User: The target is a type II toxin-antitoxin system RelE family toxin from Desulfovibrionaceae.

Target sequence: MAARHWKVRFSNKAAKQAGKLPQHIRDSLLTLATDMELSGPMQPSWRNFSKMRNKRGEYYHCHLNGGKPRYVAVWTVADNTVRIIEVIYAGSHENADYRRLD

Starting nanobody, numbered sequentially: QVQLVESGGGLVQAGDSLRLSCAASGRTSGLKGAGWFRQALGKEREFVAVIRREDGKTYYTDSVKGRFTISRDNAKNTVYLQMNSLKPEDTAVYYCARALTVTEETVSDPDYYPYWGQGTQVTVSS

Backbone model:
């Protein structure tokens, strides 16, 4: 199979956040990571997916659930040449300001 | 969803060997690290060993280097800890764990391991 795989990594912050998520939400996050490994950073089938830009460049987000509290994941393309995606946030929507993420 | 089940613990004498196994079920493909911690009575859980699934890189705590070997069987979704030259200070409950990331900075911090087994007792008598 000649699938074009991406590597997905978590920043230390996002990895620690993921460990604190409710199990159902963390399982959704792992599913998202698998989808990104298979098809890259564009994930339009995920709830509320969008590609946006801030001062640091392009970033992507989606919702991990439809209910409340609302949880989101935020990722960037860390290296397009070697196909690395980095998840930089995985937590509640209330505490995320992904338009200003460093 | 993700379940980890350890086996292979027991009572042995100092100098003996044991092999621990950890079988995983459920979605584990995004979990880059598979490893072992242990907890002796009255102590905090401490890092023992981890293997990075993608490239096989391993990390060990200093007290087990040269005696313990971590390995994996991806087809069985199983991780092993071969423990040789066991000492009484190796007595502990051994826990299998899976991590999202594996770096020198994160390997020893349990907060980076969202999934844990129930533990298997290893007792090493003099």
């Amino acid at each position: 199979m000649a699938a074009r795989h991406w590597k997905v990594r978590f920043s230390n912050k996002a990895a620690k956040q993921a460990g604190k998520l409710p199990q159902h939400i963390r399982d959704s996050l792992l599913t998202l990571a698998t989808d990104m490994e298979l098809s890259g950073p564009m994930q339009p089938s995920w709830r509320n997916f969008s590609k946006m830009r801030n001062k640091r460049g392009e970033y992507y987000h989606c919702h991990l659930n439809g209910g409340k509290p609302r949880y989101v994941a935020v990722w960037t393309v860390a290296d397009n040449t070697v196909r690395i995606i980095e998840v930089i946030y995985a937590g509640s929507h209330e505490n995320a300001d992904y338009r200003r993420l460093d | 969803q993700v379940q980890l089940v350890e086996s292979g613990g027991g009572l042995v004498q100092a100098g003996d060997s044991l092999r621990l196994s950890c079988a995983a079920s459920g979605r584990t493909s995004g979990l880059k690290g598979a490893g072992w911690f242990r907890q002796a009575l009255g102590k905090e859980r401490e890092f023992v060993a981890v293997i990075r699934r993608e490239d096989g890189k391993t990390y060990y705590t200093d007290s087990v280097k040269g005696r313990f070997t971590i390995s994996r069987d991806n087809a069985k979704n199983t991780v092993y800890l071969q423990m040789n030259s066991l000492k009484p200070e190796d007595t502990a409950v051994y826990y299998c764990a899976r991590a999202l990331t594996v770096t020198e900075e994160t390997v020893s911090d349990p907060d980076y391991y969202p999934y844990w087994g129930q533990g298997t007792q290893v007792t090493v008598s003099s």

Expert: All structures and binding effects described here come from computed predictions, not from measurements.

User: What does G30I + V102A do? The binder's Gly30, in CDR1, only grazes target Leu30, and Val102, in CDR3, has no stable contact.

Expert: This design ranks better and becomes the template. Ile30 packs against target Phe10, Leu30, Ala33 and Glu37, while Ala102 makes no steady contact. Nearby, the binder's Ser29 shifts its hydrogen bond from target Thr34 to Glu37. Isoleucine probably covers a largely hydrophobic patch that glycine leaves bare, though the two swaps are not separated.

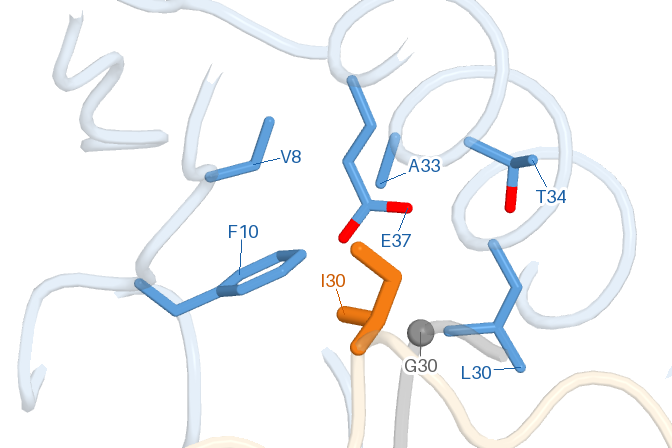
G30I, with the old side chain in gray, the new one in orange and target residues in blue, including Phe10, Leu30, Ala33 and Glu37. Throughout, dashed lines are the polar contacts of just the one model drawn; the text counts only contacts that most of the models share.

User: What about R52K? Arg52 lies in CDR2 and has no lasting contact with the target.

Expert: The ranking is about the same, so the template stays. Lys52 does not engage the target either, and trading positive side chains away from the interface plausibly matters little.

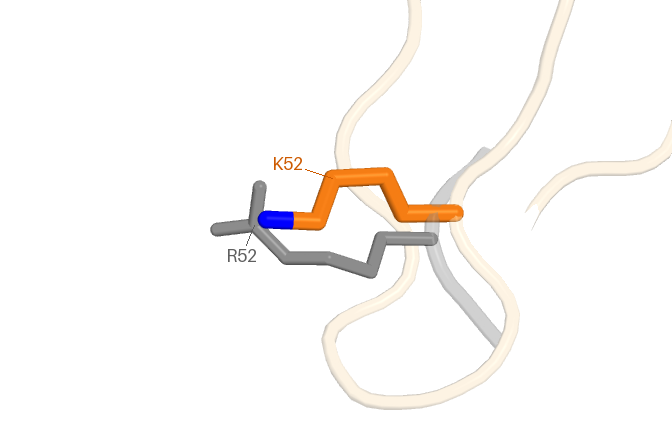
R52K, with no target residue near enough to be drawn.

User: In CDR3, Leu100 rests against target Phe10 and Ala15. How does L100F fare?

Expert: It is predicted to strengthen binding and joins the template. Phe100 keeps both contacts and adds target Ala18, Arg26 and Leu30, although the binder's Tyr115 loses touch with that leucine. The larger ring appears to fill a mostly nonpolar hollow that Leu100 only partly occupies.

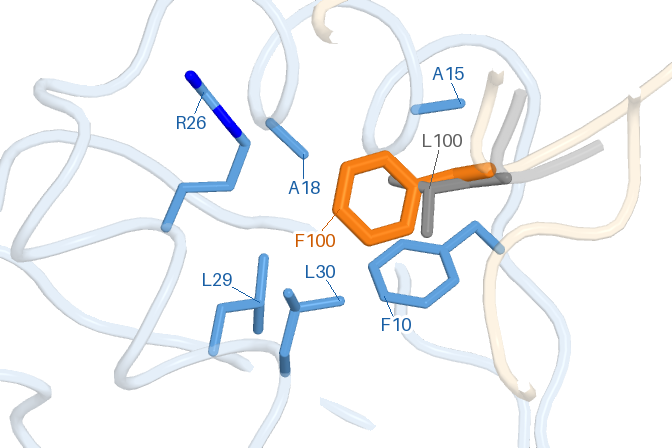
L100F among target Phe10, Ala15, Ala18, Arg26 and Leu30.

User: And S29D + I30L? Ser29 now just brushes target Thr34 and Glu37, while Ile30 lies against target Val8, Leu30, Ala33 and Glu37.

Expert: That pair ranks worse and is dropped. The new leucine keeps the same partners. Asp29 forms a salt bridge with target Arg4 but also sits close to Glu37. Repulsion between those acids may outweigh the bridge, though leucine's different shape could contribute.

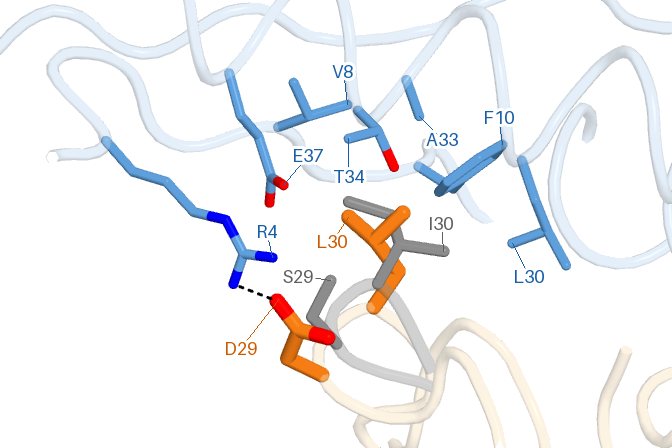
S29D + I30L near target Arg4, Val8, Leu30, Ala33 and Glu37.

User: In CDR3, Asp109 forms a salt bridge with target Lys16, and Asp111 packs against the same lysine. What happens with D109K + D111E?

Expert: Predicted binding is essentially unchanged, and neither swap is kept. Lys109 has no stable partner, while Glu111 still lies against Lys16. The bridge may be worth little, as is common for exposed ion pairs, or the glutamate may compensate.

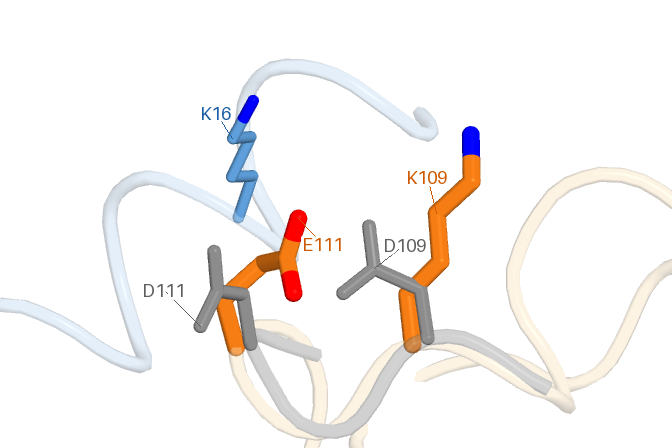
D109K + D111E beside target Lys16.

User: How about K32I + F100T? Lys32, in CDR1, skims target Val8 and Glu37, and Phe100 touches target Phe10, Ala15, Ala18, Arg26 and Leu30.

Expert: The design ranks far worse and is discarded. No reliable bound structure emerges, so its contacts are unknown. A small, polar threonine would likely leave the ring's hollow unfilled, but a cost from Ile32 cannot be excluded.

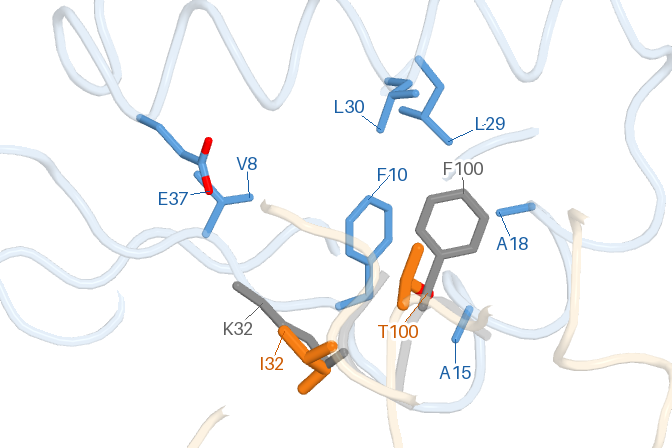
K32I + F100T with target Val8, Phe10, Ala15, Ala18, Leu30 and Glu37.

User: What does F100L + T101V give? Phe100 sits in that hollow, and its neighbor Thr101 touches target Ala15.

Expert: It is predicted to weaken binding, so the template holds. Leu100 reaches only target Phe10 and Ala15, and Val101 touches those same residues. The binder also loses packing from Arg27 to target Thr31 and from Thr106 to target Asn12. Since leucine has already ranked below phenylalanine here, the missing ring is the likelier cause.

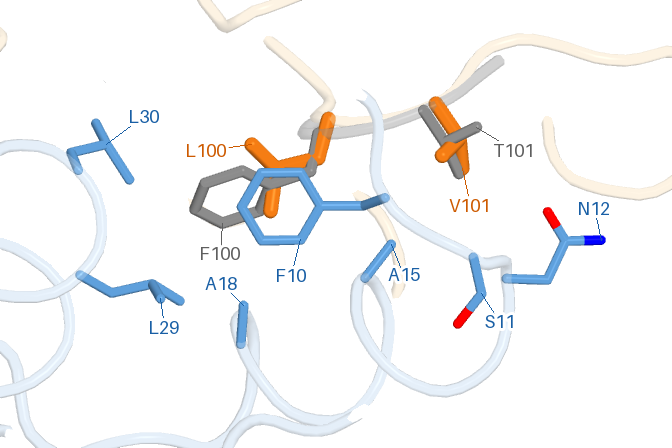
F100L + T101V near target Phe10, Asn12, Ala15, Ala18 and Leu30.

User: Tyr112 in CDR3 lies across target Asn12, Ala15 and Lys16. What is the effect of Y112L?

Expert: This swap ranks worse and is left out. Leu112 retains Ala15 and Lys16 but misses Asn12, and the binder's Asp109 loses its salt bridge to Lys16. Tyrosine's broad ring and polar tip probably suit this partly polar helix face better, and may help position the surrounding loop.

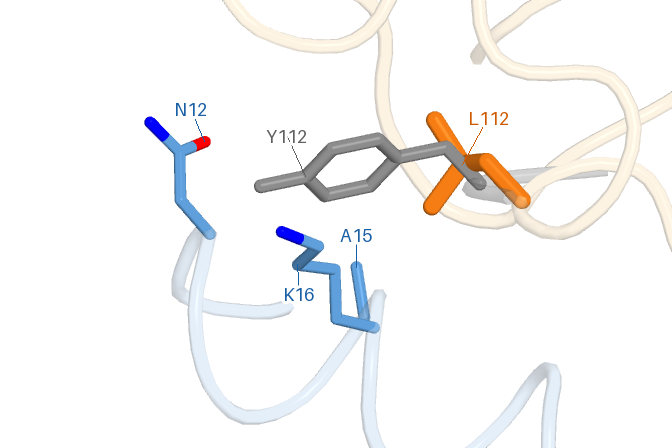
Y112L against target Asn12, Ala15 and Lys16.

User: What about K32R + T101F? Lys32 is in slight contact with target Val8 and Glu37, and Thr101 rests on target Ala15.

Expert: Together they are predicted to weaken binding greatly, and neither is adopted. The model cannot place the binder with confidence. Arginine preserves the charge at 32, whereas phenylalanine adds considerable bulk beside the target helix, so crowding at 101 is my tentative explanation.

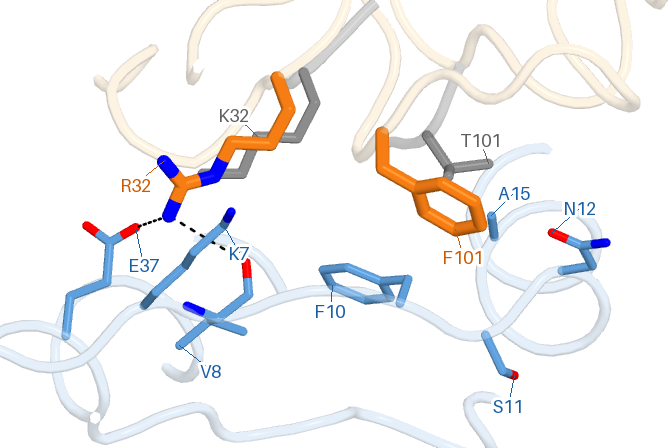
K32R + T101F near target Lys7, Val8, Phe10, Ala15 and Glu37.

User: And T101S + P114A? Thr101 contacts target Ala15, while Pro114, also in CDR3, lies on target Gly19 and Arg26.

Expert: This design ranks level with the template, which stays. Ser101 only grazes target Phe10, Asn12 and Ala15. Ala114 loses Gly19 but still packs against Arg26 and gains a backbone hydrogen bond to it, while the binder's Tyr115 gains one to target Asp27. Small losses and gains may cancel.

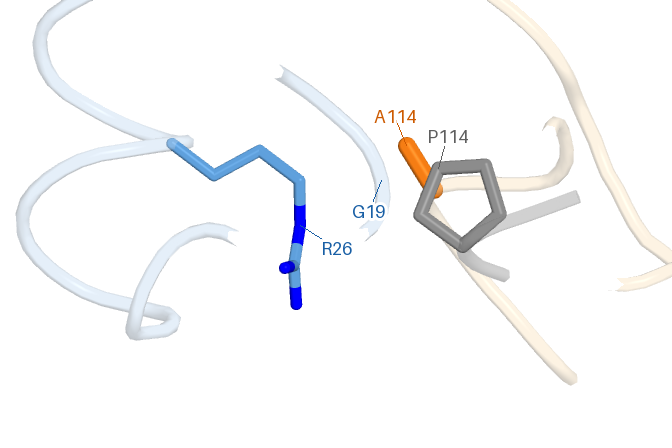
P114A beside target Gly19 and Arg26.

User: How does F100L + P114I compare? Phe100 spans the hollow from target Phe10 to Arg26 and Leu30, and Pro114 touches target Gly19 and Arg26.

Expert: It ranks worse and is set aside. Leu100 again reaches just Phe10 and Ala15 on the target. Ile114 picks up Ala18, Arg26 and Leu30, the very residues the ring gives up, while the binder's Tyr115 shifts its packing from Arg26 to Leu30. Covering them from another position apparently does not replace Phe100, though Ile114 may carry its own cost.

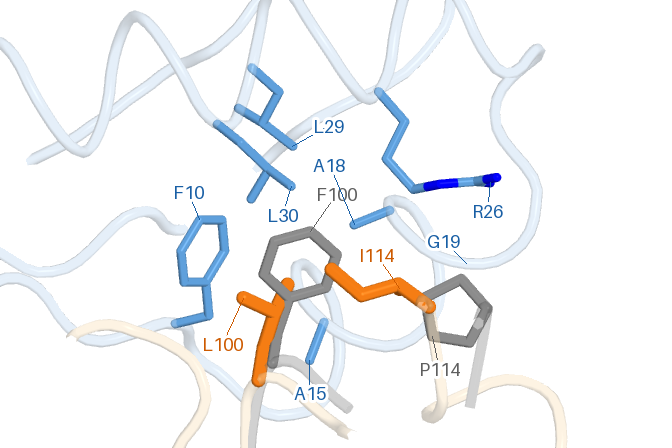
F100L + P114I among target Phe10, Ala15, Ala18, Gly19, Arg26 and Leu30.

User: What comes of S29R + I30L? Ser29 lightly touches target Thr34 and Glu37, and Ile30 packs against target Val8, Leu30, Ala33 and Glu37.

Expert: Predicted binding hardly moves, so the template is retained. Arg29 forms a salt bridge with target Glu37 and lies against Arg4 despite their shared charge. The new leucine keeps only target Val8 and Leu30. With leucine at 30 in both designs, Arg29 fares better than Asp29, suggesting that pairing with Glu37 matters more than pairing with Arg4.

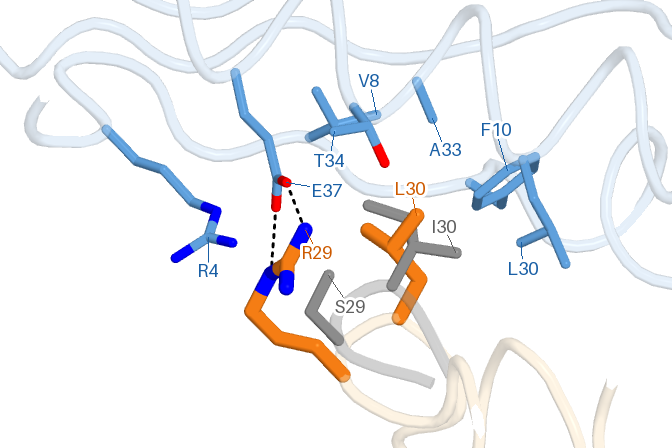
S29R + I30L near target Arg4, Val8, Leu30, Ala33 and Glu37.

User: What about D111T + Y115W? Asp111 rests against target Lys16, and Tyr115 in CDR3 both packs and hydrogen-bonds with target Arg26.

Expert: The ranking stays about where it is, and both swaps are left behind. Thr111 only skims target Lys16 and Gly19. Trp115 loses the hydrogen bond but packs against target Arg26 and Leu30, while the binder's Phe100 trades Arg26 for target Leu29. The wider ring may make up for the lost interactions.

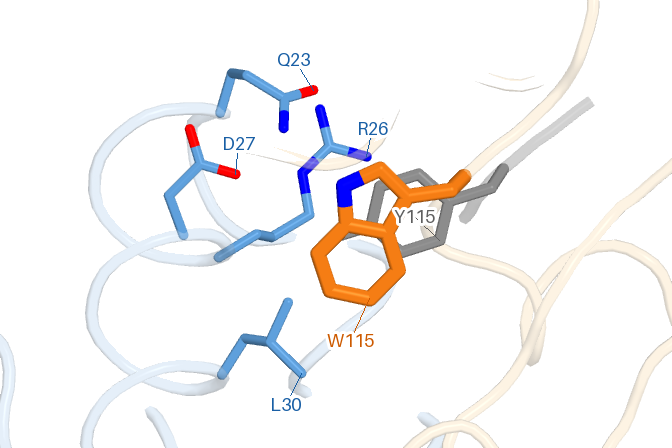
Y115W with target Gln23, Arg26, Asp27 and Leu30.

User: In CDR1, Arg27 lies against target Leu30 and Thr31, and Lys32 brushes target Val8 and Glu37. What does R27E + K32R do?

Expert: It makes no real difference to the ranking, and the template stands. Glu27 merely grazes target Thr34, and Arg32 comes near the similarly charged target Lys7. The contacts look poorer, so they do not explain the tie. Still, Arg32 is tolerated here, which adds to the suspicion that Phe101 is the problem in K32R + T101F.

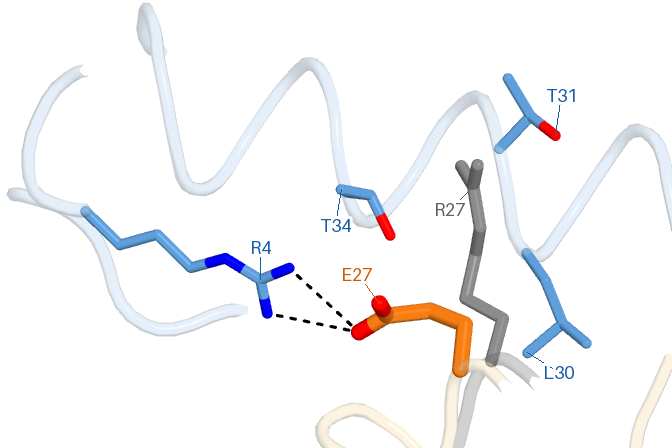
R27E near target Arg4, Leu30, Thr31 and Thr34.

User: And S29R + Y113F? Ser29 has only faint contact with target Thr34 and Glu37, and Tyr113 in CDR3 has no steady partner on the target.

Expert: This pair is predicted to strengthen binding and becomes the template. Arg29 again bridges to target Glu37 and packs against Arg4, now with Ile30 in place. Phe113 stays clear of the target. The salt bridge is a plausible source of the gain, and I30L may have masked it earlier, but an indirect effect of Phe113 remains possible.

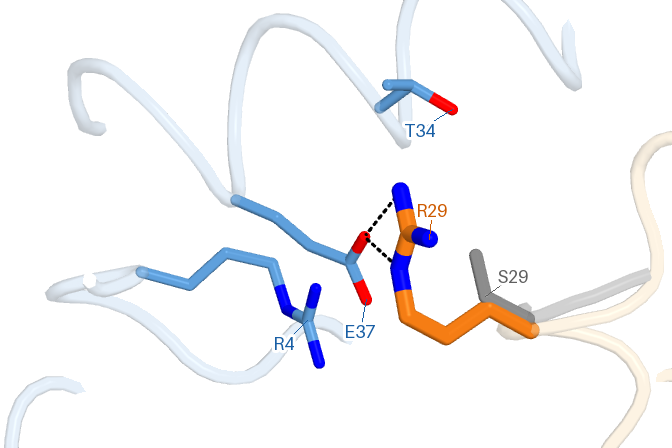
S29R beside target Arg4, Thr34 and Glu37.

User: How does T101G + T103D fare? Thr101 packs against target Ala15, and Thr103, further along CDR3, just reaches target Asn12.

Expert: It ranks far worse and is rejected. Gly101 scarcely meets Ala15, although Asp103 packs and hydrogen-bonds with Asn12. Elsewhere, the binder's Thr106 loses Asn12, and both Asp109 and Asp111 lose target Lys16. Glycine's flexibility or the added charge may unsettle the loop, costing more than the new bond provides.

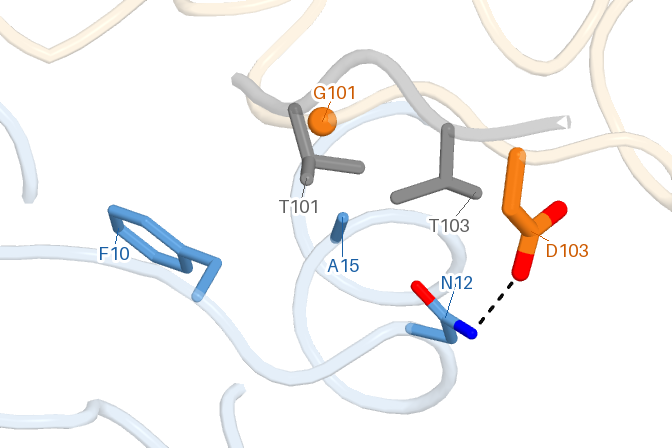
T101G + T103D near target Phe10, Asn12 and Ala15.

User: What about T101G + Y115S? Thr101 sits on target Ala15, and Tyr115 lies against target Arg26 and hydrogen-bonds to it.

Expert: A large weakening of binding is predicted, so the template is unchanged. No dependable bound arrangement is found. Both designs with Gly101 fall sharply, which casts suspicion on it, but serine also removes the ring that covers Arg26. Either swap or both could be responsible.

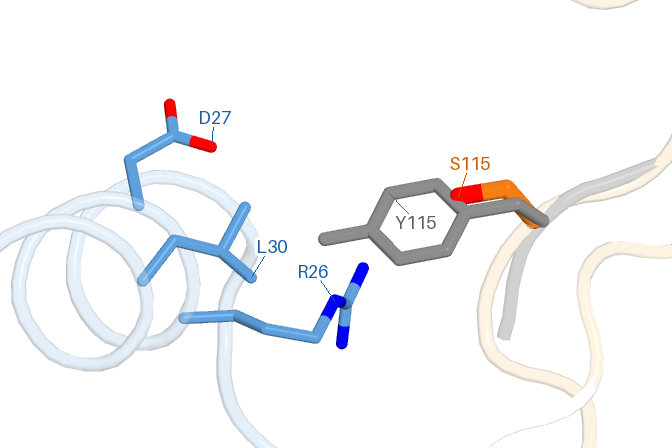
Y115S laid onto the template's pose, with target Arg26, Asp27 and Leu30.

User: What happens with R29K + I30K? Arg29 bridges to target Glu37 and touches Arg4, while Ile30 packs against target Phe10, Leu30 and Ala33.

Expert: The design ranks far worse and is not kept. Its placement on the target is too uncertain to read contacts from. Lys29 preserves the positive charge, whereas Lys30 would bring a charge onto a hydrophobic patch, making it the likelier, though unconfirmed, cause.

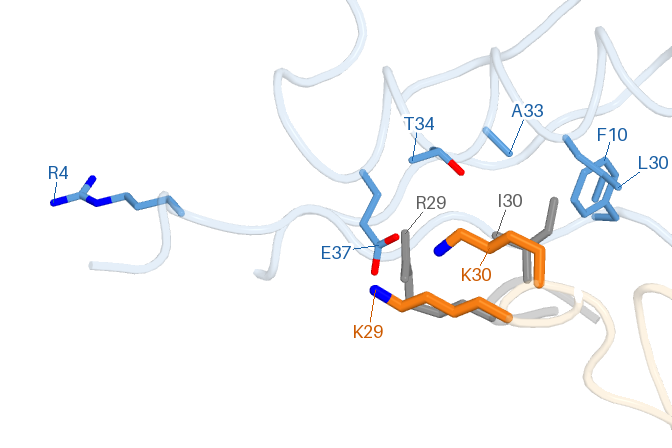
R29K + I30K near target Arg4, Phe10, Leu30, Ala33 and Glu37.

User: Which design ranks best overall?

Expert: The one carrying S29R + G30I + L100F + V102A + Y113F. It ranks far better than the start, and its interface is predicted with confidence.

Final sequence: QVQLVESGGGLVQAGDSLRLSCAASGRTRILKGAGWFRQALGKEREFVAVIRREDGKTYYTDSVKGRFTISRDNAKNTVYLQMNSLKPEDTAVYYCARAFTATEETVSDPDYFPYWGQGTQVTVSS

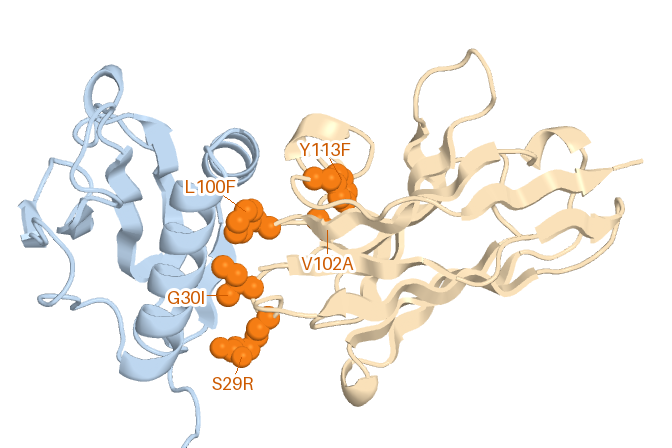
The whole final complex, with the target in pale blue, the binder in pale orange and the side chains that differ from the start as orange spheres.

User: What does this target want from a binder?

Expert: The predictions favor hydrophobic coverage around target Phe10 and Leu30. The binder's Phe100 fills the hollow extending to target Ala15, Ala18 and Arg26, while Ile30 covers the side toward Ala33. Tyr112 suits the helix face at target Asn12 and Lys16. Phe100 and Tyr112 have the clearest support, since each outranks leucine in a single swap.

On evidence from paired swaps, the predictions also favor arginine at binder position 29, facing target Glu37, a small residue such as threonine or serine at 101, and an aromatic ring at 115 against target Arg26. Binder positions 27, 52, 109 and 111 appear more forgiving.

They argue against shrinking the rings at 100 and 112 and, less certainly, against aspartate at 29, lysine at 30, glycine or phenylalanine at 101, and serine at 115.